# Substitutions in a minibinder against the acyl-CoA thioesterase YbgC

The target was the acyl-CoA thioesterase YbgC from Helicobacter.

Target sequence: MRCRVYYEDTDSEGVVYHANYLKYCERARSEFFFKQNVLPENEEGVFVIRSIKADFFTPASLGQVLEIRTQIKELRKVFVVLFQEIYCIQNASLEPMKPFKVFASEIKFGFVNRSTYSPIAIPKLFKELLNAI

Starting binder sequence: GRLASAALLDIISFPPSRYLLSLRQDSPNVVELTFRPEDAREAIERLRARADRLNASGSDRRFTLETREEDGDVVVTIREEPR

Computed backbone of the complex, before any changes:
């Protein structure tokens, strides 16, 4: 998934607020479901974040193009661990540039019953969509 | 799925983003932020000021900040708990 940095994403010095990298990553992982016209939830259950570790490297700036890269680290019956990276791949200008790493995160999601929040099995369809990442 | 409670997100969205080295959350009510030592004083002052304003607002939630040194960096732990 690719996106551009706009004014709304940046602080007064023109760099992206750290929280917005998490938003870009959320959009990227949700798109694997939305591309198949599927919500990442059903009548029985929903994904919840169990843990996140995030590292911030060189910040992105206004007008840059970012590439969000998503990998499955682990997929089990009741949870999934994703590894997501963000690279800056283009400046606002057409000048050549070397891509650089902006952000990395490891996120663990549990699939849980909507009412009890107890772990339940990830639906087969959701596992298939996740494996297609 | 949410990264943190709305109140914790409000506190942690305040500091300048270029100073933050890492963020870790293993539970919905605790966030750990890591800063370089040269950036830590300003970051902690801003985070504490924000937490103090929320604590003074009469909310049924209370925020505490603790700091520690880890591998030459400064870790700030922000905890949300019932008042």

All structures and binding outcomes here are computed predictions, with no affinity measurement behind them.

## Trial 1: L3Y, S17T and L21I

The binder's loop residue L3 rested against target L22, while its S17 hydrogen-bonded to the backbone of target V16 and lay against Y17 and H18. In the first strand, binder L21 paired with target F56 through the backbone.

Carrying these substitutions, the binder formed a predicted interaction that roughly matched that of the starting design, which remained the current lead. Y3 lay against target I49, T17 kept the serine's contacts and added Y21, and binder R18 gained a salt bridge to target D11. The hydroxyl at 17 and the backbone bond at 21 both survived, which may explain the similar result.

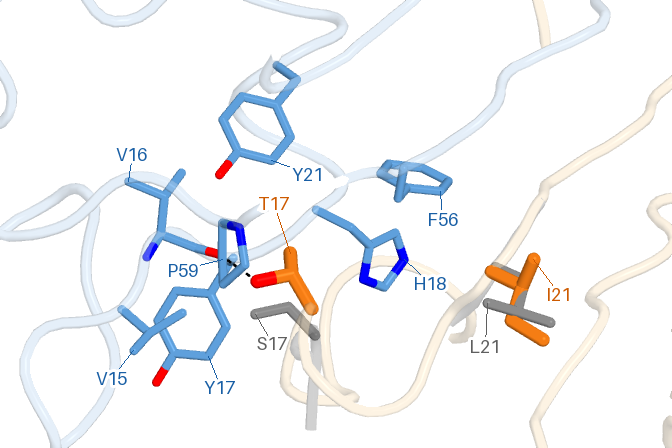
Binder S17T and L21I near target V16, Y17, H18 and F56, with old side chains gray, new ones orange and target residues blue. Each close-up shows one of several predicted models, with close polar atoms joined by dashes; some don't hold up in repeat predictions, and the text doesn't count them.

## Trial 2: R2A and I12L

The binder's loop residue R2 only grazed target I49, and I12, in the first helix, made a backbone hydrogen bond to target H18.

The binder bearing R2A and I12L was predicted to stick about as well as the current lead, and neither was kept. A2 still grazed I49, while L12 lost the bond and merely brushed H18. Neither original side chain seemed essential.

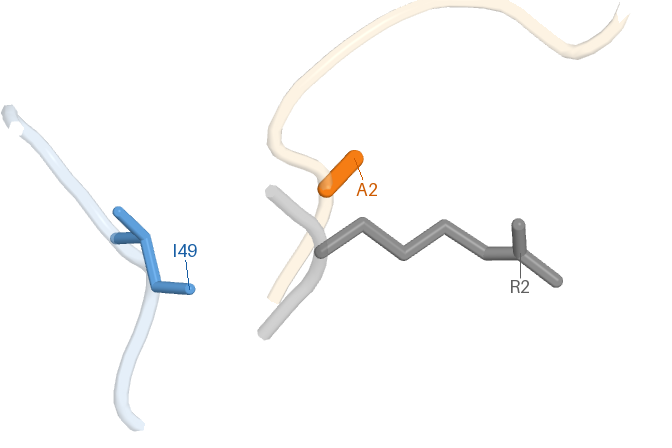
Binder R2A beside target I49.

## Trial 3: S22W and Q25V

Both positions lay in the binder's first strand, S22 against target D55 and Q25 bonded backbone to backbone with target I52.

Predicted affinity after these substitutions was greatly reduced, and they were dropped. The variant could not be placed reliably on the target. A bulky tryptophan beside D55 might have obstructed strand pairing, but its effect could not be separated from that of Q25V.

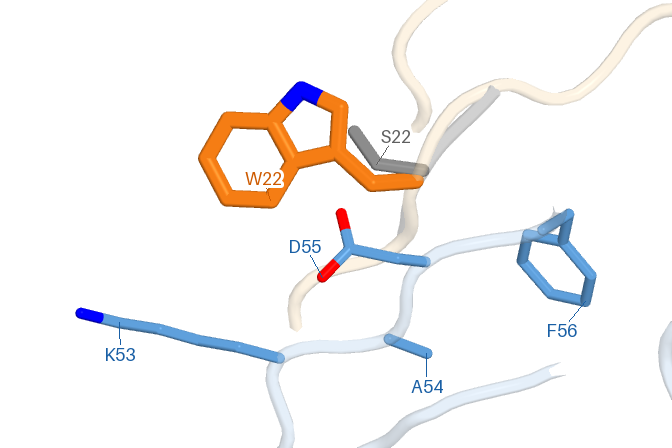
Binder S22W with target K53, A54, D55 and F56.

## Trial 4: L3Q and I12L

These substitutions replaced binder L3, which touched target L22, and binder I12, whose backbone bonded to target H18.

The calculation put the variant on a likely par with the current lead, which stayed in place. Q3 only skimmed target V48 and I49, and L12 skimmed H18. Binder L23 gained contact with target I52, perhaps offsetting those losses.

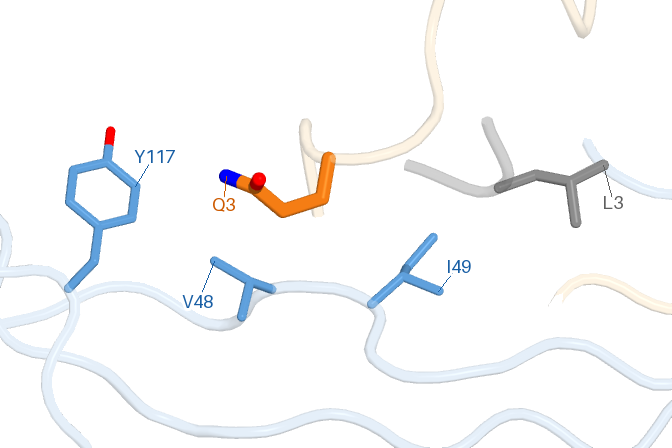
Binder L3Q near target V48, I49 and Y117, with the old binder laid onto the new pose.

## Trial 5: S13P

S13, in the binder's first helix, made only glancing contact with target H18.

Under S13P, predicted affinity hardly moved, and the serine was retained. The proline lightly touched target Y17 and H18, apparently exchanging one marginal contact for another.

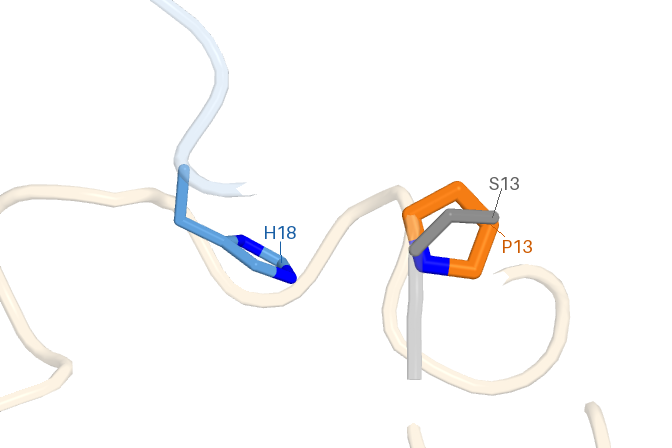
Binder S13P beside target H18.

## Trial 6: A4M

A4, in the binder's opening loop, had no lasting contact with the target.

Carrying A4M, the binder formed a stronger predicted interaction and became the current lead. M4 had no lasting contact either. Farther away, binder S17 gave up target V16 and H18 and hydrogen-bonded to D11. The gain belonged to this substitution, but the contacts did not explain it.

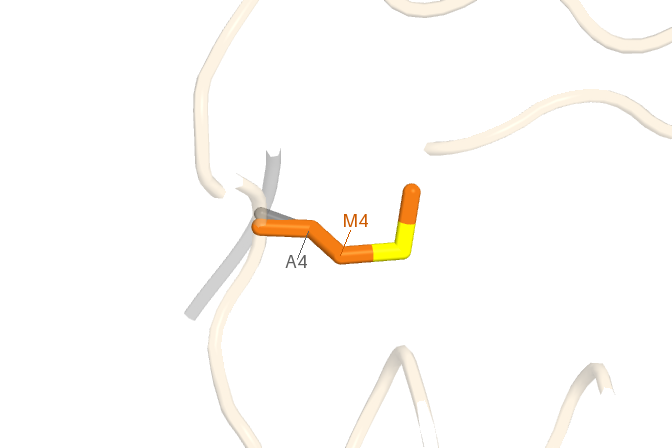
Binder A4M, with no target residue close enough to be drawn.

## Trial 7: G1A

The binder's first residue, G1, brushed target F47 and V48.

The binder bearing G1A was expected to stick worse than the current lead, so glycine stayed. A1 settled against V48, but binder I12 lost its backbone bond to target H18. Glycine's flexibility may have been worth more than the added methyl contact.

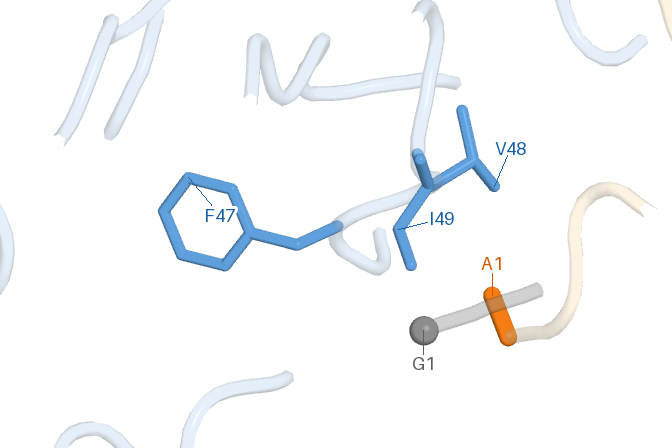
Binder G1A with target F47, V48 and I49.

## Trial 8: L23I and D26V

Binder L23 paired with the backbone of target A54 and laid its side chain against F56. D26, in the following loop, grazed target R50 and S51.

Computed affinity after these substitutions fell sharply, and both were discarded. No dependable bound arrangement emerged. Branching close to the backbone at 23 may have spoiled the fit, or removing an acid near R50 may have cost some attraction.

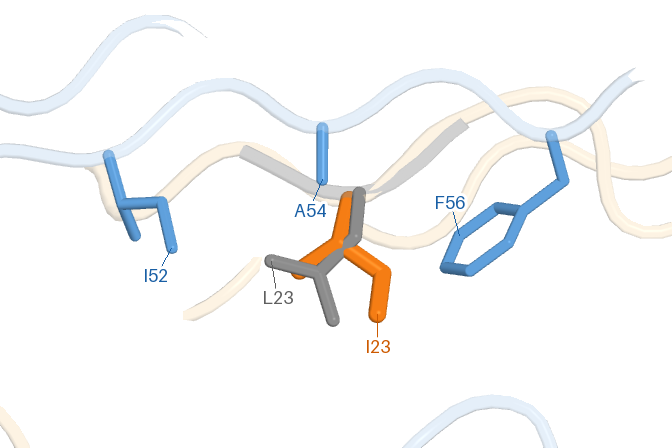
Binder L23I with target I52, A54 and F56.

## Trial 9: L20Q

L20, in the loop before the binder's first strand, nestled against target H18 and F56.

The variant was predicted to bind more loosely than the current lead and was set aside. Q20 lay against target F57 instead. Binder S13, S17 and Y19 gained contacts with target Y17, V15 and H18, respectively, but binder I12 lost its bond to H18 and S22 left target D55. A polar amide was probably a poor replacement for leucine against these rings.

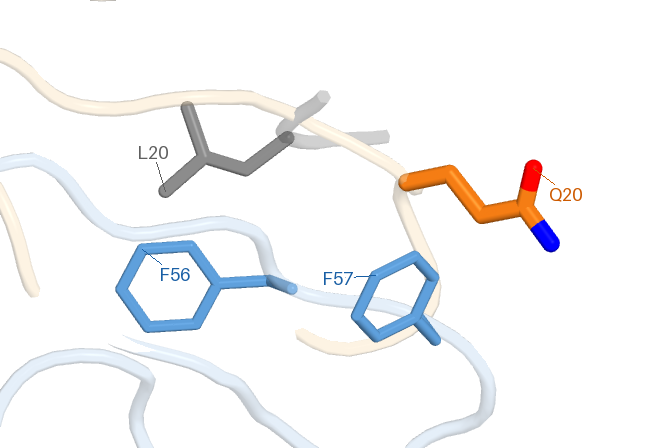
Binder L20Q near target F56 and F57, with the old binder laid onto the new pose.

## Trial 10: S17L and R18K

In the same binder loop, S17 hydrogen-bonded to target D11, and R18 formed a salt bridge with target E13.

Under this pair, modelled affinity moved downward, leaving the current lead unchanged. K18 preserved the salt bridge, L17 made a backbone bond to target H18, and binder P15 met target Y17. Losing the bonds to D11 may have hurt, though neither substitution was tested alone.

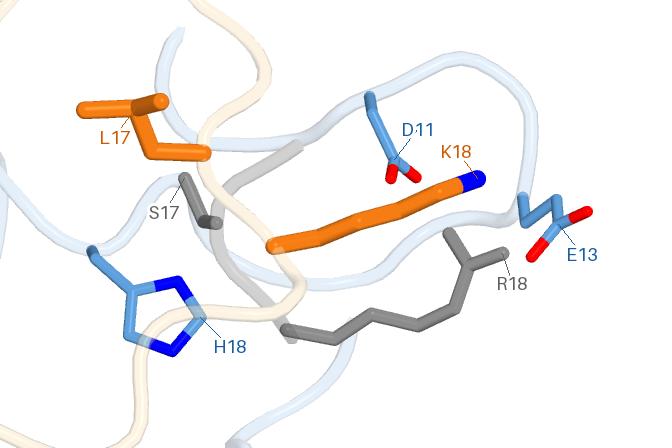
Binder S17L and R18K near target D11, E13 and H18, with the old binder laid onto the new pose.

## Trial 11: L3I and L23F

In the current lead, binder L3 lay against target I49 and I52, while binder L23 paired with target A54 and touched F56.

Carrying L3I and L23F, the binder formed a weaker predicted interaction, and neither was adopted. F23 kept the backbone bond and touched I52, A54 and F56. However, I3 had no persistent contact, and binder S17 lost its hydrogen bond to target D11. The larger ring may have crowded the interface or simply failed to repay those losses.

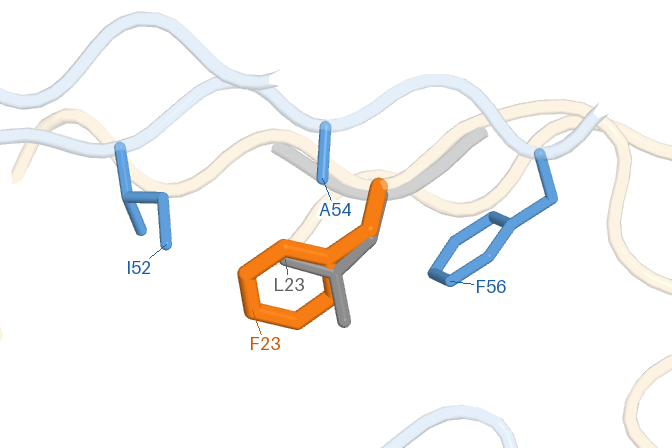
Binder L23F with target I52, A54 and F56.

## Trial 12: I12S and R24E

The backbone of binder I12 bonded to target H18. Binder R24, in the first strand, lay against the similarly charged target K53.

The binder bearing both substitutions was predicted to stick worse than the current lead, which was retained. S12 kept the backbone bond, and E24 touched K53 without forming a salt bridge. Binder S17 switched from target D11 to the backbones of V16 and H18. Any relief of charge repulsion was apparently outweighed, perhaps by the loss of hydrophobic bulk at 12.

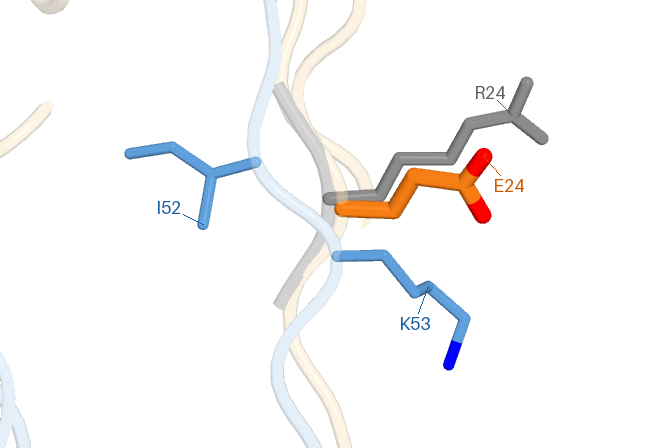
Binder R24E with target I52 and K53.

## Trial 13: L20Q and Q25E

Binder L20 rested on target H18 and F56, and binder Q25 paired with the backbone of target I52.

Predicted affinity after these substitutions was greatly reduced, and they were rejected. The variant's position on the target was uncertain. L20Q alone had been less damaging, suggesting that a negative charge at this end of the paired strand added a penalty.

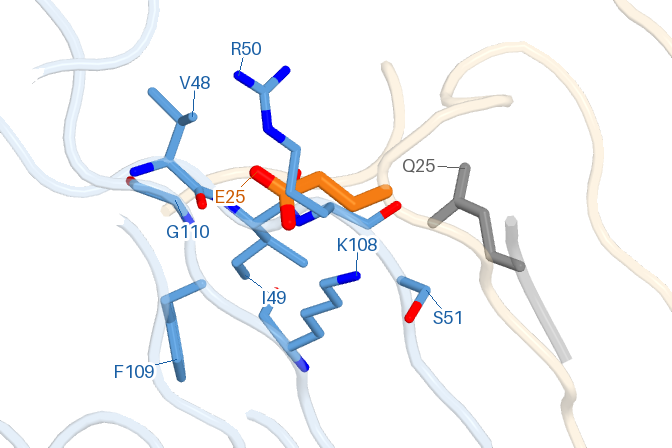
Binder Q25E near target V48, I49, R50 and S51, with the variant laid onto the earlier design's pose.

## Trial 14: L9A and P15A

L9, in the binder's first helix, brushed target A19, and the binder's loop residue P15 brushed target H18.

The variant was computed to bind more tightly and became the current lead. A9 made no stable contact, while A15 formed a backbone hydrogen bond to H18. Binder S17 traded a bond to target D11 for contact and hydrogen bonding with H18, and binder R18 settled against target E13. Replacing proline frees a backbone NH and loosens the chain, which may have helped, although L9A could also have contributed.

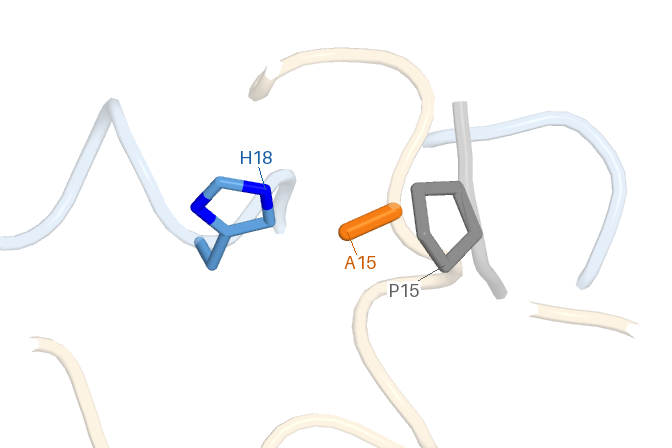
Binder P15A beside target H18.

## Trial 15: R18G and I44L

Binder R18 lay against target E13 in a salt bridge. I44, in the binder's second helix, had no sustained target contact.

Under these substitutions, predicted affinity moved downward, and neither was carried forward. G18 made a backbone bond to target H18, but the salt bridge was gone, as were the bonds from binder I12 and S17 to H18. S17 shifted from target Y17 to V15. Glycine may have left the loop too mobile.

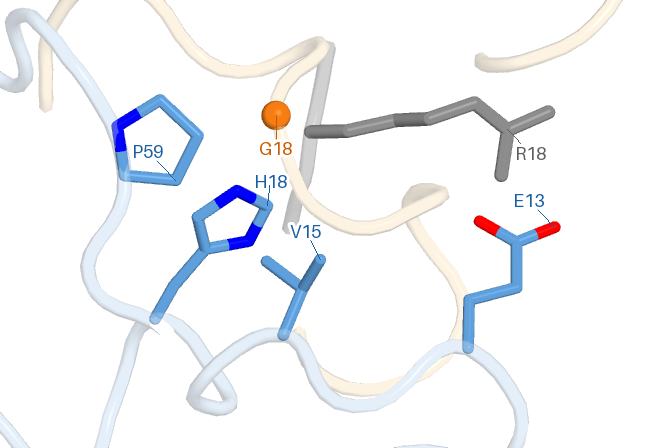
Binder R18G with target E13, V15, H18 and P59.

## Trial 16: L3Q, R18D and R24D

Binder L3 touched target I49, S51 and I52, and binder R18 bridged to target E13. Binder R24 now lay against target K53, bonded to the A54 backbone and formed a salt bridge with D55.

Carrying all three, the binder formed a far weaker predicted interaction, and the current lead stood. Q3 only grazed target I49, D18 grazed H18 and P59, and D24 grazed I52 and K53. The binder's hydrogen bonds to H18 also rearranged. Since L3Q had been tolerated in an earlier combination, replacing the arginines with acids near target E13 and D55 was the likelier cause.

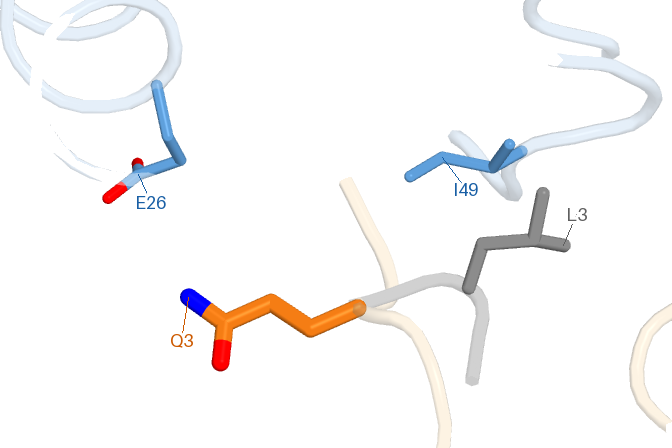
Binder L3Q near target E26 and I49, with the old binder laid onto the new pose.

## Trial 17: S13N and S17P

Binder S13 skimmed target H18, while binder S17 lay against target Y17 and H18 and bonded to the H18 backbone.

The binder bearing S13N and S17P was predicted to stick better and became the current lead. N13 rested on Y17 and hydrogen-bonded to the backbones of target H18 and A19, while P17 met target V15 and P59. Binder M4 reached target L22, binder R18 left E13 for P59, and binder I12 lost its bond to H18. Asparagine's longer polar reach and proline's rigidity may together have outweighed the lost bonds.

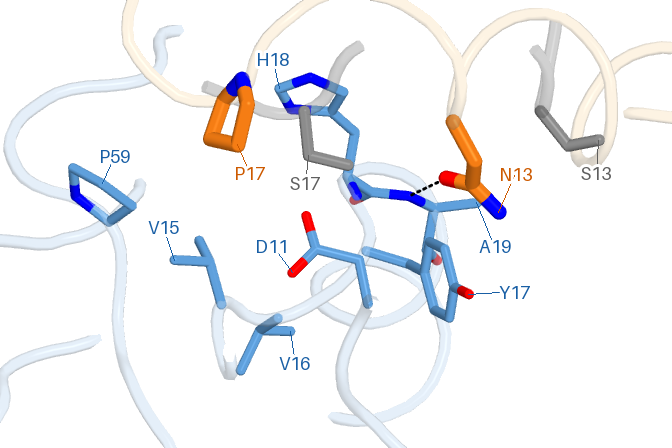
Binder S17P and S13N with target V15, Y17, H18, A19 and P59.

## Trial 18: L3F, A6D and T77V

Binder L3 lay along target I49, S51 and I52. Binder A6, in the first helix, and T77, in the fourth strand, had no regular target contact.

Predicted affinity after these substitutions improved, and all three were kept. F3 retained the leucine's partners and added target R50, while D6 and V77 still made no lasting contact. The broad ring plausibly covered the target strand better, though indirect effects of the other two could not be excluded.

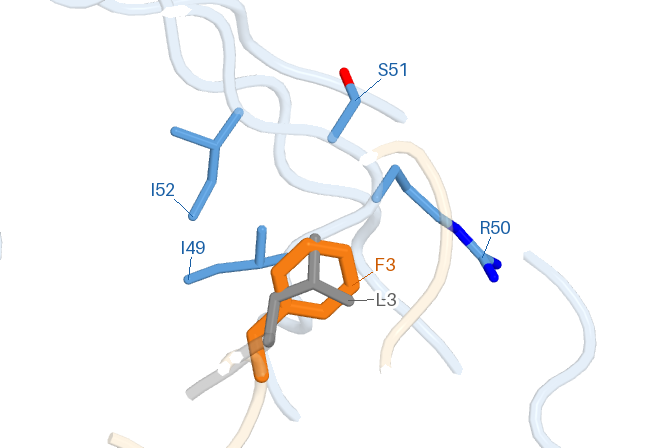
Binder L3F with target I49, R50, S51 and I52.

## The final design

The best design came from trial 18 and carried L3F, A4M, A6D, L9A, S13N, P15A, S17P and T77V. It was predicted to bind far better than the starting design, with a confidently modelled interface.

Final binder sequence: GRFMSDALADIINFAPPRYLLSLRQDSPNVVELTFRPEDAREAIERLRARADRLNASGSDRRFTLETREEDGDVVVVIREEPR

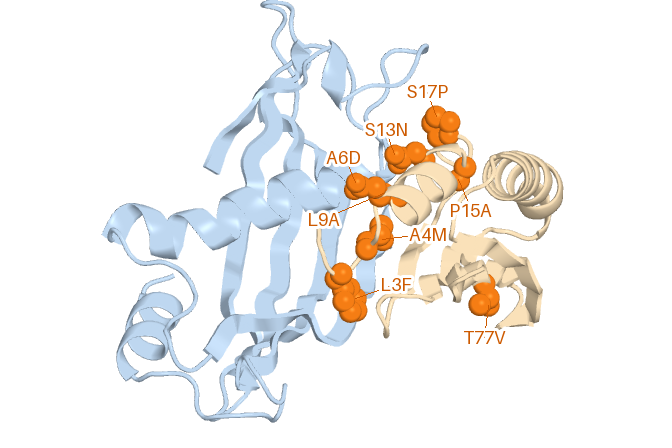
The final complex, with the target pale blue, the binder pale orange and side chains that differ from the start as orange spheres.

## What the target wants from a binder

The predictions favored a binder strand whose L21, L23 and Q25 paired with the backbones of target F56, A54 and I52, with a small S22 beside target D55. Leucines at binder 20 and 23 suited the F56 ring. Near the binder's N-terminus, the favored design kept G1, laid an aromatic F3 along target I49 to I52, and placed M4 against target L22.

Around target H18 and A19, the predictions favored a hydrophobic binder I12, a hydrogen-bonding N13 and an A15 with its backbone free to bond. Binder P17 and R18 lay against target V15 and P59, and the salt bridge to E13 proved dispensable in that setting.

The clearest changes to avoid, each predicted to weaken binding on its own, were glutamine at binder 20 and alanine at 1. Combined substitutions also argued against acids at 18, 24 and 25, glycine at 18, tryptophan at 22, valine at 25 or 26, and replacing L23, although their individual effects remained unresolved.